# Reading a minibinder's interface with thioredoxin

The surface this binder covers on thioredoxin from Eubacteriales is made largely of loops, with short stretches of helix beside them. It offers a tryptophan, a methionine and other nonpolar side chains, mixed with acidic residues and an arginine.

The target sequence: MVKKINSSEFEQVKNNKAIIVDFSAEWCGPCKMLAPVMEQLSDEITDVEFYNIDVDENPDLAREYRIMNIPAVIAIKGGQVAGQQIGLVSKDDMKGFIDGVF

Our starting minibinder has 89 residues and meets the target through its first and third helices.

The starting sequence: QYYGNYFTLYFIYLFHDGKKKYPNNYRAYRRFGRRELRRFRRMIEEAVREGKLSPEEAENLYNSYRHLKRRYRKYLREMRRRLRRRRRQ

In silico complex, binder last:
């Protein structure tokens, strides 16, 4: 399950062992296409926490991670950025990214 | 040429900075927002006129413009309400 969170909630989880954060927006067509892929992977990869952050609602946080295109999936390992995947990709490519960073 | 998410995010961040610059000055924020929305619309129109956008890219940018416009108008209403409430106190 991908949990939609705000900046305050992100502060509570950002230092967890393994998290994936999907930065998105309601106006973003490719983000809508990626969302079901992320939900499927969240059910298959149970040792990683999956989050979604809306850039309209959380612009300071999005800017902190230098998000200049969406969808943007950021992998964070113990509070450190471990990698990023920018743009719409297949489920297989996204799984490969997640497996490669964790 | 892709004008999509980059321009939209640029304006999202710009409007957020505008809120920080004019947190209690309704007229200044309104003037700022009207100017920047006009600039965004002109940028889209020019790119369309120059043939730099696919039909899908153009539609996406116009949708983004309308989205920002709606959020700007909502924020203005909220600011006006907040400032009127403070005056009554």
């Amino acid at each position: 399950m991908v949990k939609k969170i705000n900046s305050s909630e992100f502060e509570q989880v950002k230092n967890n062992k393994a998290i994936i954060v999907d930065f998105s927006a309601e106006w973003c067509g490719p983000c809508k296409m990626l969302a079901p892929v992320m939900e499927q992977l969240s059910d298959e990869i149970t040792d990683v926490e999956f989050y979604n952050i809306d850039v309209d609602e959380n612009p300071d946080l999005a800017r902190e991670y230098r998000i200049m295109n969406i969808p943007a999936v950021i992998a964070i390992k113990g509070g450190q950025v471990a990698g990023q995947q920018i743009g719409l990709v297949s489920k297989d490519d996204m799984k490969g990214f997640i497996d490669g960073v964790f | 040429q892709y004008y999509g998410n980059y321009f939209t995010l640029y304006f999202i961040y710009l409007f957020h900075d505008g809120k920080k610059k004019y947190p209690n000055n309704y007229r200044a924020y309104r003037r700022f927002g009207r100017r920047e929305l006009r600039r965004f619309r002109r940028m889209i129109e020019e790119a369309v006129r120059e043939g730099k956008l696919s039909p899908e890219e153009a539609e996406n940018l116009y949708n983004s413009y309308r989205h920002l416009k709606r959020r700007y108008r909502k924020y203005l209403r909220e600011m006006r309400r907040r400032l009127r409430r403070r005056r009554r106190q």

All structures and binding outcomes here are computed, and none has been tested experimentally. Each variant is made from, and compared with, the best design so far, which we call the incumbent.

## 1. Y13M+R71E

Could you say whether Y13M+R71E is favourable for binding? No, it is predicted to be strongly unfavourable, and we keep the starting design. There, binder Tyr13 in helix 1 rests against target Pro59, Ala62, Arg63 and Met68 and hydrogen-bonds to the Ile67 backbone. Binder Arg71 in helix 3 bonds to the backbone of target Asp56. The variant cannot be placed reliably, and either substitution could be responsible.

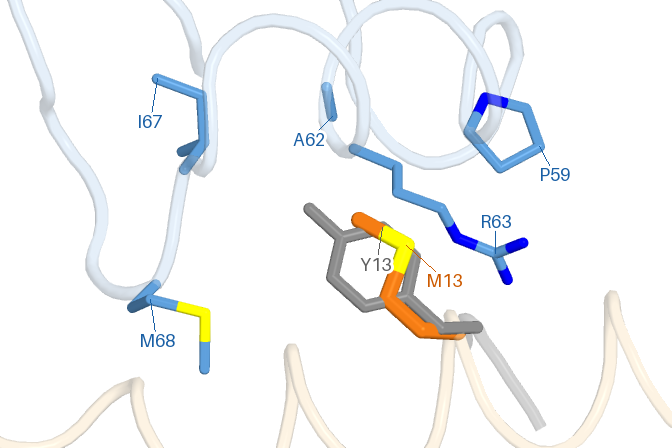
Y13M, with the old side chain gray, the new one orange, and target Pro59, Ala62, Arg63, Ile67 and Met68 blue. These views use one predicted model apiece and draw its polar contacts as dashes; the text follows the consensus of the predictions, so the two can differ.

## 2. Y6D+Y13D

Any binding penalty from Y6D+Y13D? Yes, a large predicted one, so the incumbent stays. Both binder tyrosines lie against target Met68, and without them no dependable complex emerges. Aspartate is short and costly to bury, which plausibly makes it a poor cover for this patch.

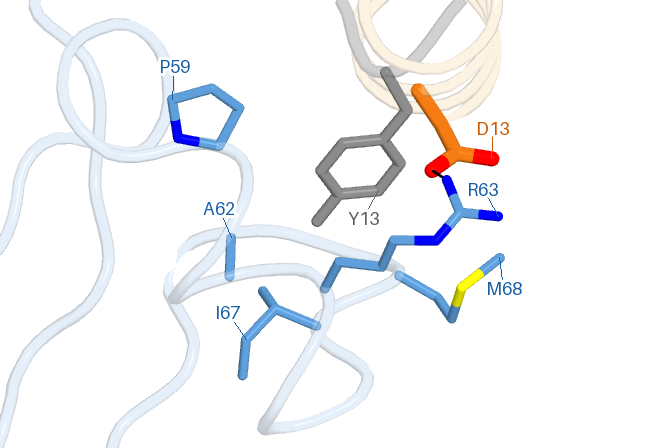
Y13D beside target Pro59, Ala62, Arg63, Ile67 and Met68.

## 3. Y13H+R71Y

We need a binder at least as good as the incumbent. Does Y13H+R71Y clear that bar? No, it falls far short in the prediction, with no trustworthy placement. Histidine keeps a ring at binder position 13 but may not reach the target Ile67 backbone as tyrosine does. Binder Arg71 is also gone, so we cannot divide the blame.

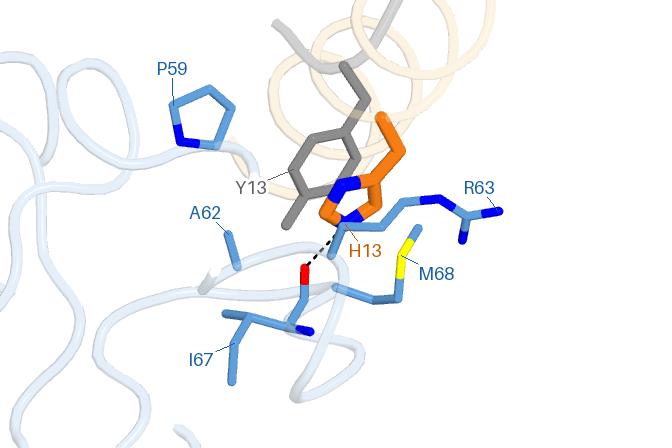
Y13H beside target Pro59, Ala62, Arg63, Ile67 and Met68.

## 4. H16A+N60Q

Suppose we swap in H16A+N60Q. Is that an upgrade? Yes, a predicted upgrade, and it becomes the incumbent. In helix 1, binder His16 touches target Pro59 and hydrogen-bonds to target Asp60; alanine keeps only the proline contact. Binder position 60, in helix 3, makes no lasting contact before or after. The design improves while losing a hydrogen bond, which the contacts do not explain.

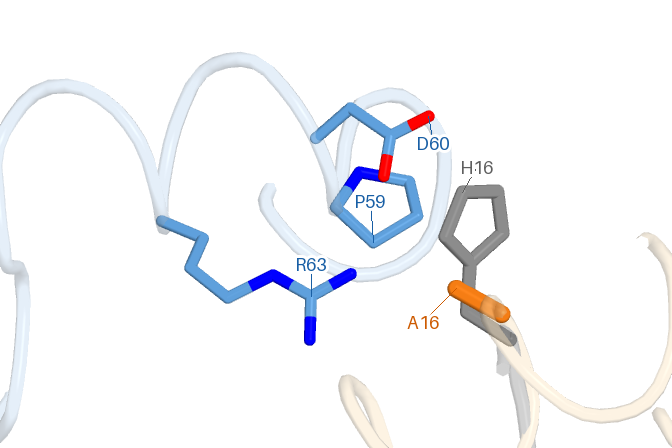
H16A near target Pro59, Asp60 and Arg63.

## 5. Y6S+Y29F

Would you call Y6S+Y29F favourable? It is computed to be about neutral, and we do not carry it forward. Binder Ser6 trades the tyrosine's packing against target Met68 for hydrogen bonds to that residue's backbone and to target Asn69, perhaps an even exchange. Binder Asn5 stops packing against Asn69, while binder position 29, in helix 2, has no stable contact either way.

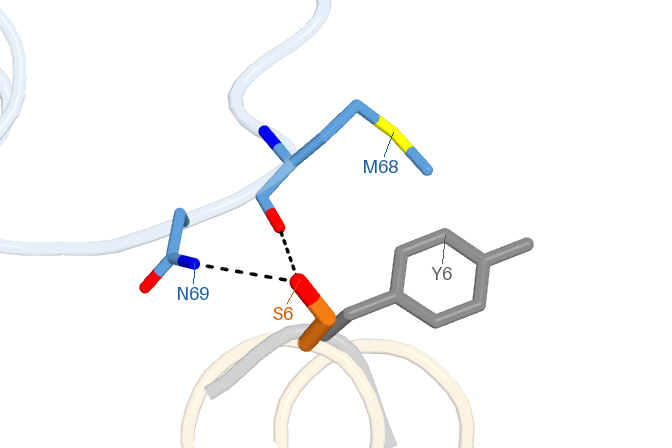
Y6S next to target Met68 and Asn69.

## 6. N5S+T8I+S64G

Is there a penalty for N5S+T8I+S64G? None; the model gives a bonus, and we have a new incumbent. Binder Ser5 preserves the hydrogen bonds to target Asn69 and the Ile70 backbone. Binder Ile8 offers target Trp27 a more hydrophobic partner than threonine, while Gly64 all but gives up the serine's contact with that ring.

Binder Gln60 now reaches Trp27, and binder His67 adds a hydrogen bond to target Glu26 and packing against Asp56. A better fit around the tryptophan is a reasonable inference, though no single substitution can claim it.

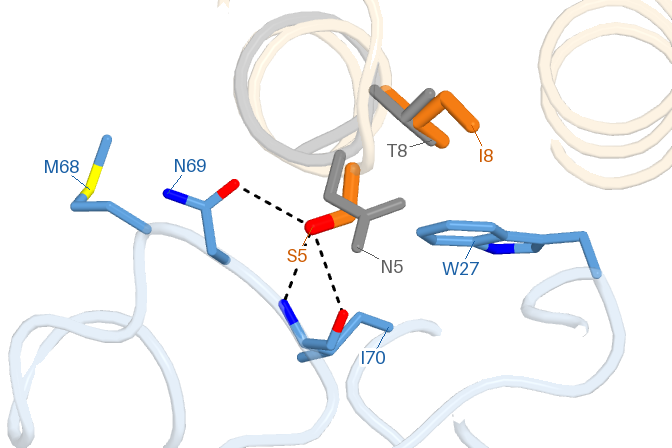
N5S+T8I with target Trp27, Met68, Asn69 and Ile70.

## 7. I8V+I12L+Q60H

Does I8V+I12L+Q60H at least match the incumbent? No, its predicted binding falls short. Binder Val8 and His60 still touch target Trp27, but Leu12 leaves the ring for target Val55, Asp56 and Pro59. The incumbent's hydrogen bonds from Gln60 to the target Gly29 backbone and from His67 to target Glu26 also disappear. A looser hold around the tryptophan may be the cost.

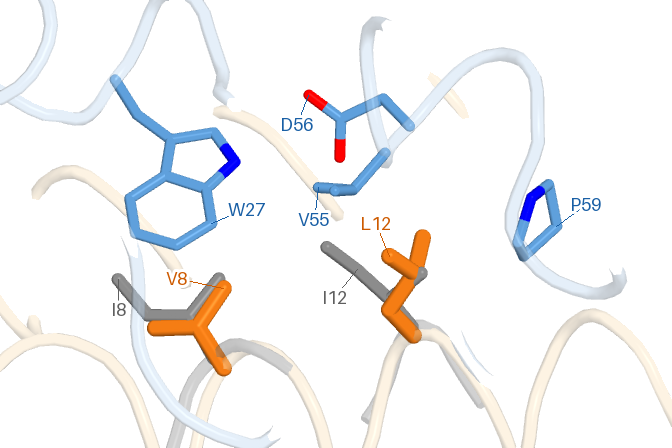
I8V+I12L with target Trp27, Val55, Asp56 and Pro59.

## 8. G4S+H67N

Would swapping in G4S+H67N be an upgrade? Yes, a computed upgrade, and both substitutions join the incumbent. Binder Asn67 keeps the contact with target Trp27 and the hydrogen bond to Asp56, but drops histidine's bond to Glu26. Binder position 4 holds no steady contact as either residue. Elsewhere, binder Tyr2 settles against target Asn69, and binder Arg71 loses its bond to the Asp56 backbone. These mixed changes offer no clear reason for the gain.

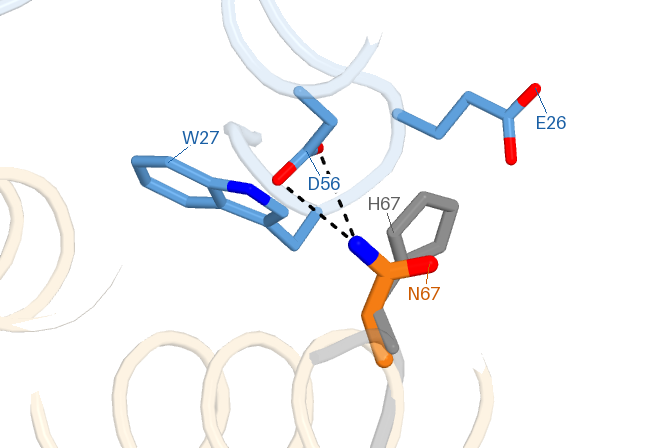
H67N beside target Glu26, Trp27 and Asp56.

## 9. L9R+I12Y

Is L9R+I12Y a favourable change? No, the prediction is very unfavourable, with no credible bound arrangement. In the incumbent, Leu9 nestles among target Val55, Ile67, Met68 and Asn69, and binder Ile12 leans on target Trp27. Arginine probably brings charge into a sheltered spot, and tyrosine may crowd its neighbours.

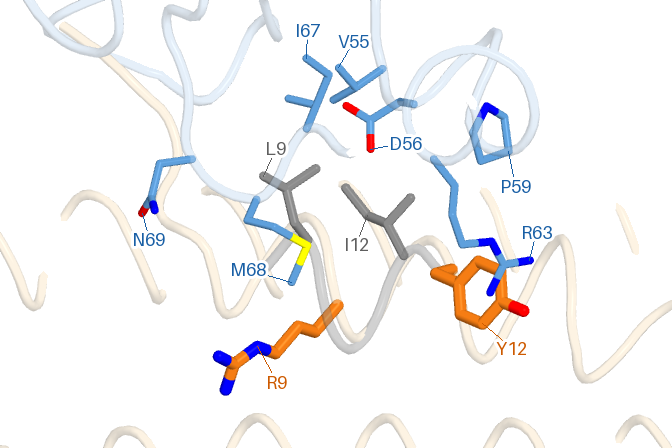
L9R+I12Y laid onto the earlier design's pose, near target Val55, Pro59, Ile67, Met68 and Asn69.

## 10. K20Y+N67D

Does K20Y+N67D carry a penalty? Yes, a heavy one in the model, which finds no convincing placement. Binder Lys20 forms a salt bridge with target Asp60, despite lying near the positive Arg63, and tyrosine cannot replace it. Binder Asp67 would face target Asp56 with a like charge where asparagine makes a hydrogen bond. Either change could explain the loss.

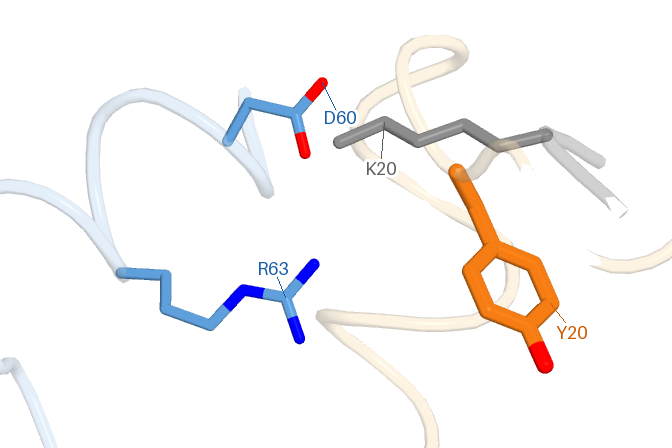
K20Y laid onto the earlier design's pose, beside target Asp60 and Arg63.

## 11. A16H+Q60N+N67H

With the incumbent as our bar, does A16H+Q60N+N67H clear it? No, it is predicted to fall short. Binder His16 regains its hydrogen bond to target Asp60, and binder His67 and Arg71 engage target Asp56 more fully. The shorter binder Asn60, however, loses glutamine's hold on target Trp27 and the Gly29 backbone. Added polar contacts evidently do not guarantee a better design.

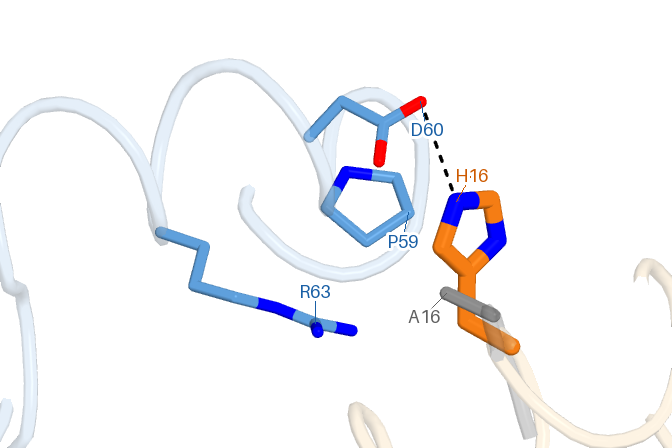
A16H near target Pro59, Asp60 and Arg63.

## 12. S5W+Y6Q

Imagine S5W+Y6Q in place. An upgrade? No, a modelled downgrade. Binder Trp5 spreads over target Trp27, Cys28, Asn69 and Ile70 but lacks serine's hydrogen bonds, while binder Gln6 still meets target Met68. Binder Ile12 and Gln60 come away from Trp27, and Tyr2 from Asn69, suggesting that the bulky ring disturbs the wider fit.

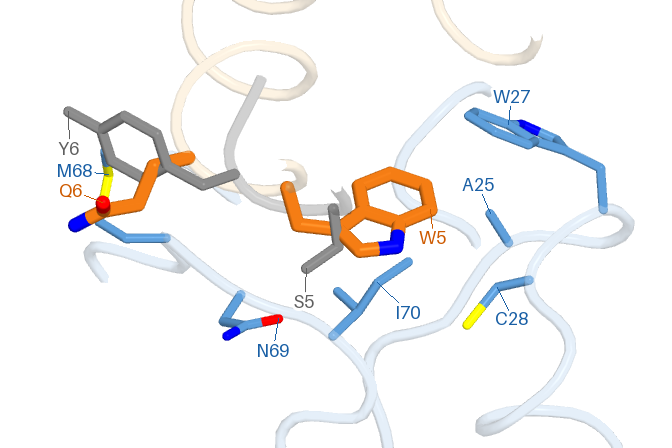
S5W+Y6Q with target Trp27, Cys28, Met68, Asn69 and Ile70.

## 13. Y6A+L9V

Can you tell whether Y6A+L9V favours binding? The prediction is roughly neutral, so the incumbent stands. Of leucine's target partners, binder Val9 retains only Met68. Binder Ala6 gives up Met68, but its backbone hydrogen-bonds to target Asn69. Binder Ile12 picks up target Val55 and Asp56, and binder Tyr13 bonds to the target Ala62 backbone, gains that may offset the lost packing.

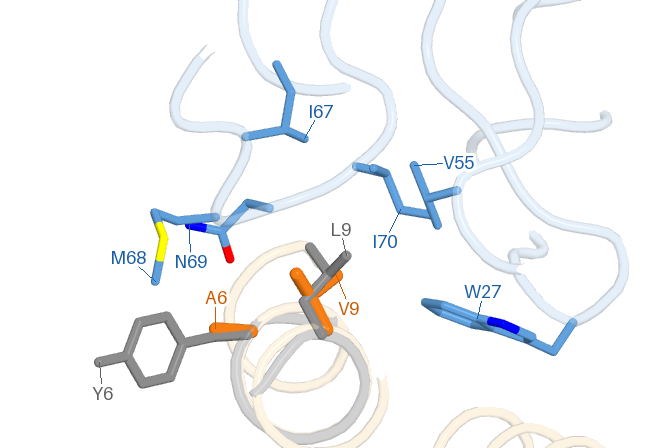
Y6A+L9V with target Val55, Ile67, Met68 and Asn69.

## 14. S5N+I8T+Q60N

Any cost to S5N+I8T+Q60N? Yes, a predicted penalty. Binder Asn5 keeps serine's hydrogen bonds but no longer touches target Trp27. Binder Thr8 meets the ring with less nonpolar surface, and binder Asn60 loses both the ring and the target Gly29 backbone. All three changes point towards poorer coverage of the tryptophan, although their shares are unknown.

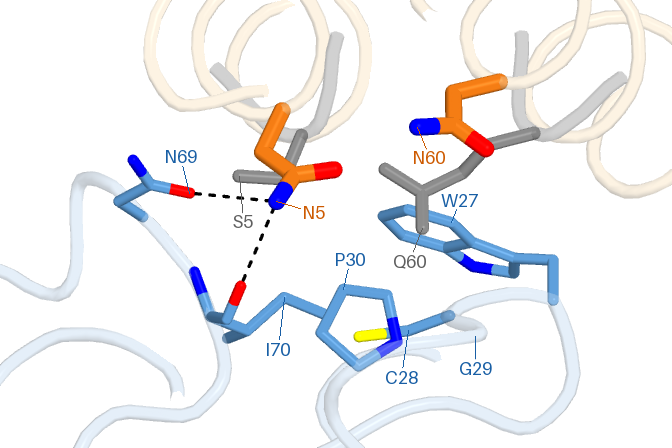
S5N+Q60N with target Trp27, Gly29, Asn69 and Ile70.

## 15. S5D+I12Y+A16L

Is S5D+I12Y+A16L at least the incumbent's equal? No, it is computed to fall far below, and its position on the target is uncertain. Aspartate would put a negative charge where binder Ser5 bonds to target Asn69 and the Ile70 backbone. Tyrosine and leucine add bulk where binder Ile12 and Ala16 meet target Trp27 and Pro59. Buried charge and crowding are both possible causes.

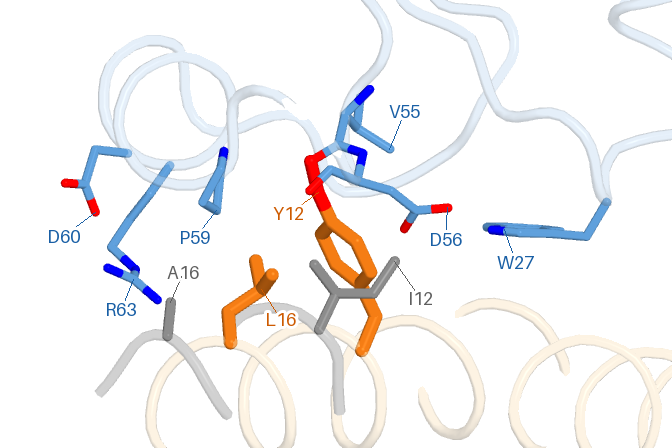
I12Y+A16L with target Trp27, Val55, Asp56, Pro59 and Asp60.

## 16. I12E+Y13R+D17E

Suppose the binder carries I12E+Y13R+D17E. Have we upgraded it? No, this is a steep predicted downgrade, without a reliable complex to inspect. Charges replace binder Ile12 and Tyr13, which cover target Trp27 and the patch around Pro59, and that is probably costly. Glutamate keeps the charge of binder Asp17, but we cannot tell whether its salt bridge to target Arg63 would survive.

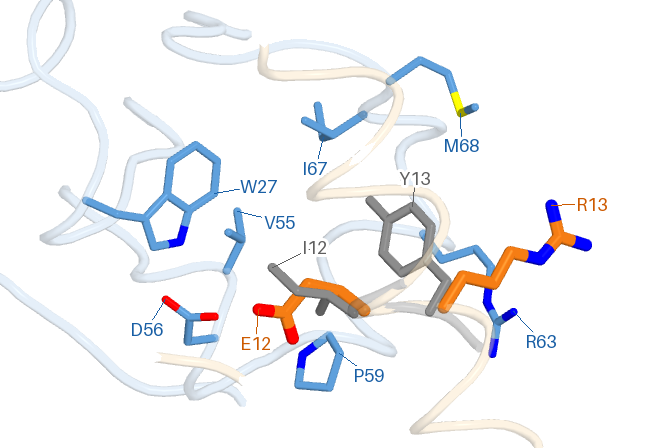
I12E+Y13R laid onto the earlier design's pose, near target Trp27, Pro59, Arg63 and Ile67.

## 17. A16H+Q60N

Would you judge A16H+Q60N favourable? No, it is unfavourable in the model, and the incumbent remains. Binder His16 again bonds to target Asp60, while binder Asn60 only grazes target Trp27 and Gly29. New contacts from binder Gln1, Tyr2 and Arg71 to target Pro30, Ile86 and Asp56, respectively, do not compensate. Reversing variant 4 supports the Ala16 and Gln60 pair without separating their effects.

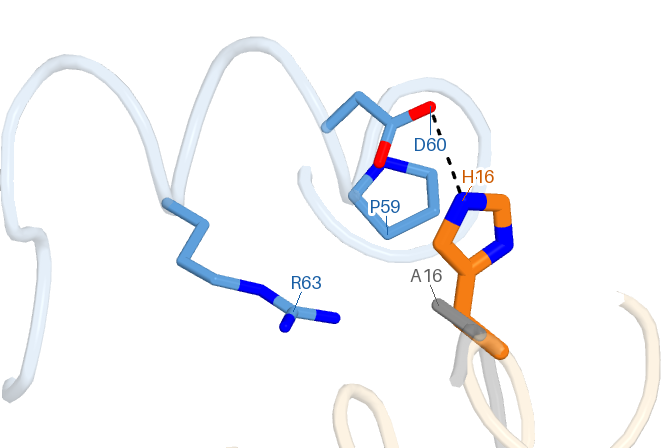
A16H beside target Pro59, Asp60 and Arg63.

## What this target wants from a binder

The best design is variant 8, carrying G4S+N5S+T8I+H16A+N60Q+S64G+H67N. It is predicted to bind far better than the start, and its interface is modelled with confidence.

Its sequence: QYYSSYFILYFIYLFADGKKKYPNNYRAYRRFGRRELRRFRRMIEEAVREGKLSPEEAEQLYNGYRNLKRRYRKYLREMRRRLRRRRRQ

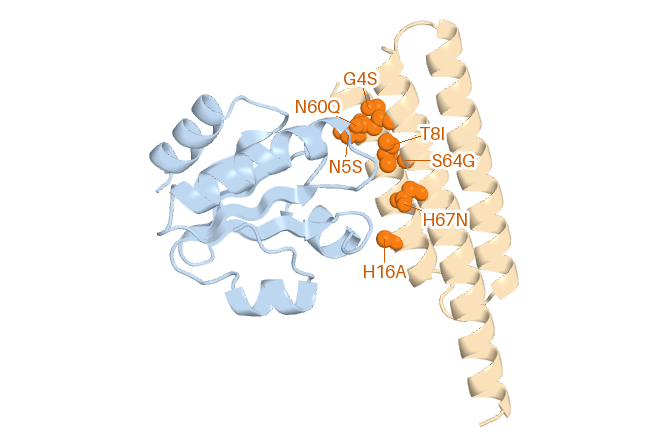
The final complex, with the target pale blue, the binder pale orange, and side chains that differ from the start as orange spheres.

The predictions favour surrounding target Trp27 from both helices. On the binder, that means isoleucines at 8 and 12, asparagine at 67 bonding to target Asp56, and a glutamine at 60 long enough to reach the target Gly29 backbone. A small serine at 5 also touches the ring while bonding to target Asn69 and the Ile70 backbone.

Along helix 1, they favour a nonpolar residue at 9, tyrosine at 13 to combine packing with a bond to the target backbone, and a compact alanine at 16 against target Pro59. Binder Asp17 and Lys20 complement target Arg63 and Asp60. Binder position 6 is more forgiving, with serine and alanine each appearing in neutral variants.

Because every variant combines substitutions, these preferences are inferences. The predictions argue against new charges at binder positions 5, 9, 12 and 13, bulky rings at 5 or 12, an acid facing target Asp56, and trading coverage of Trp27 for polar contacts elsewhere.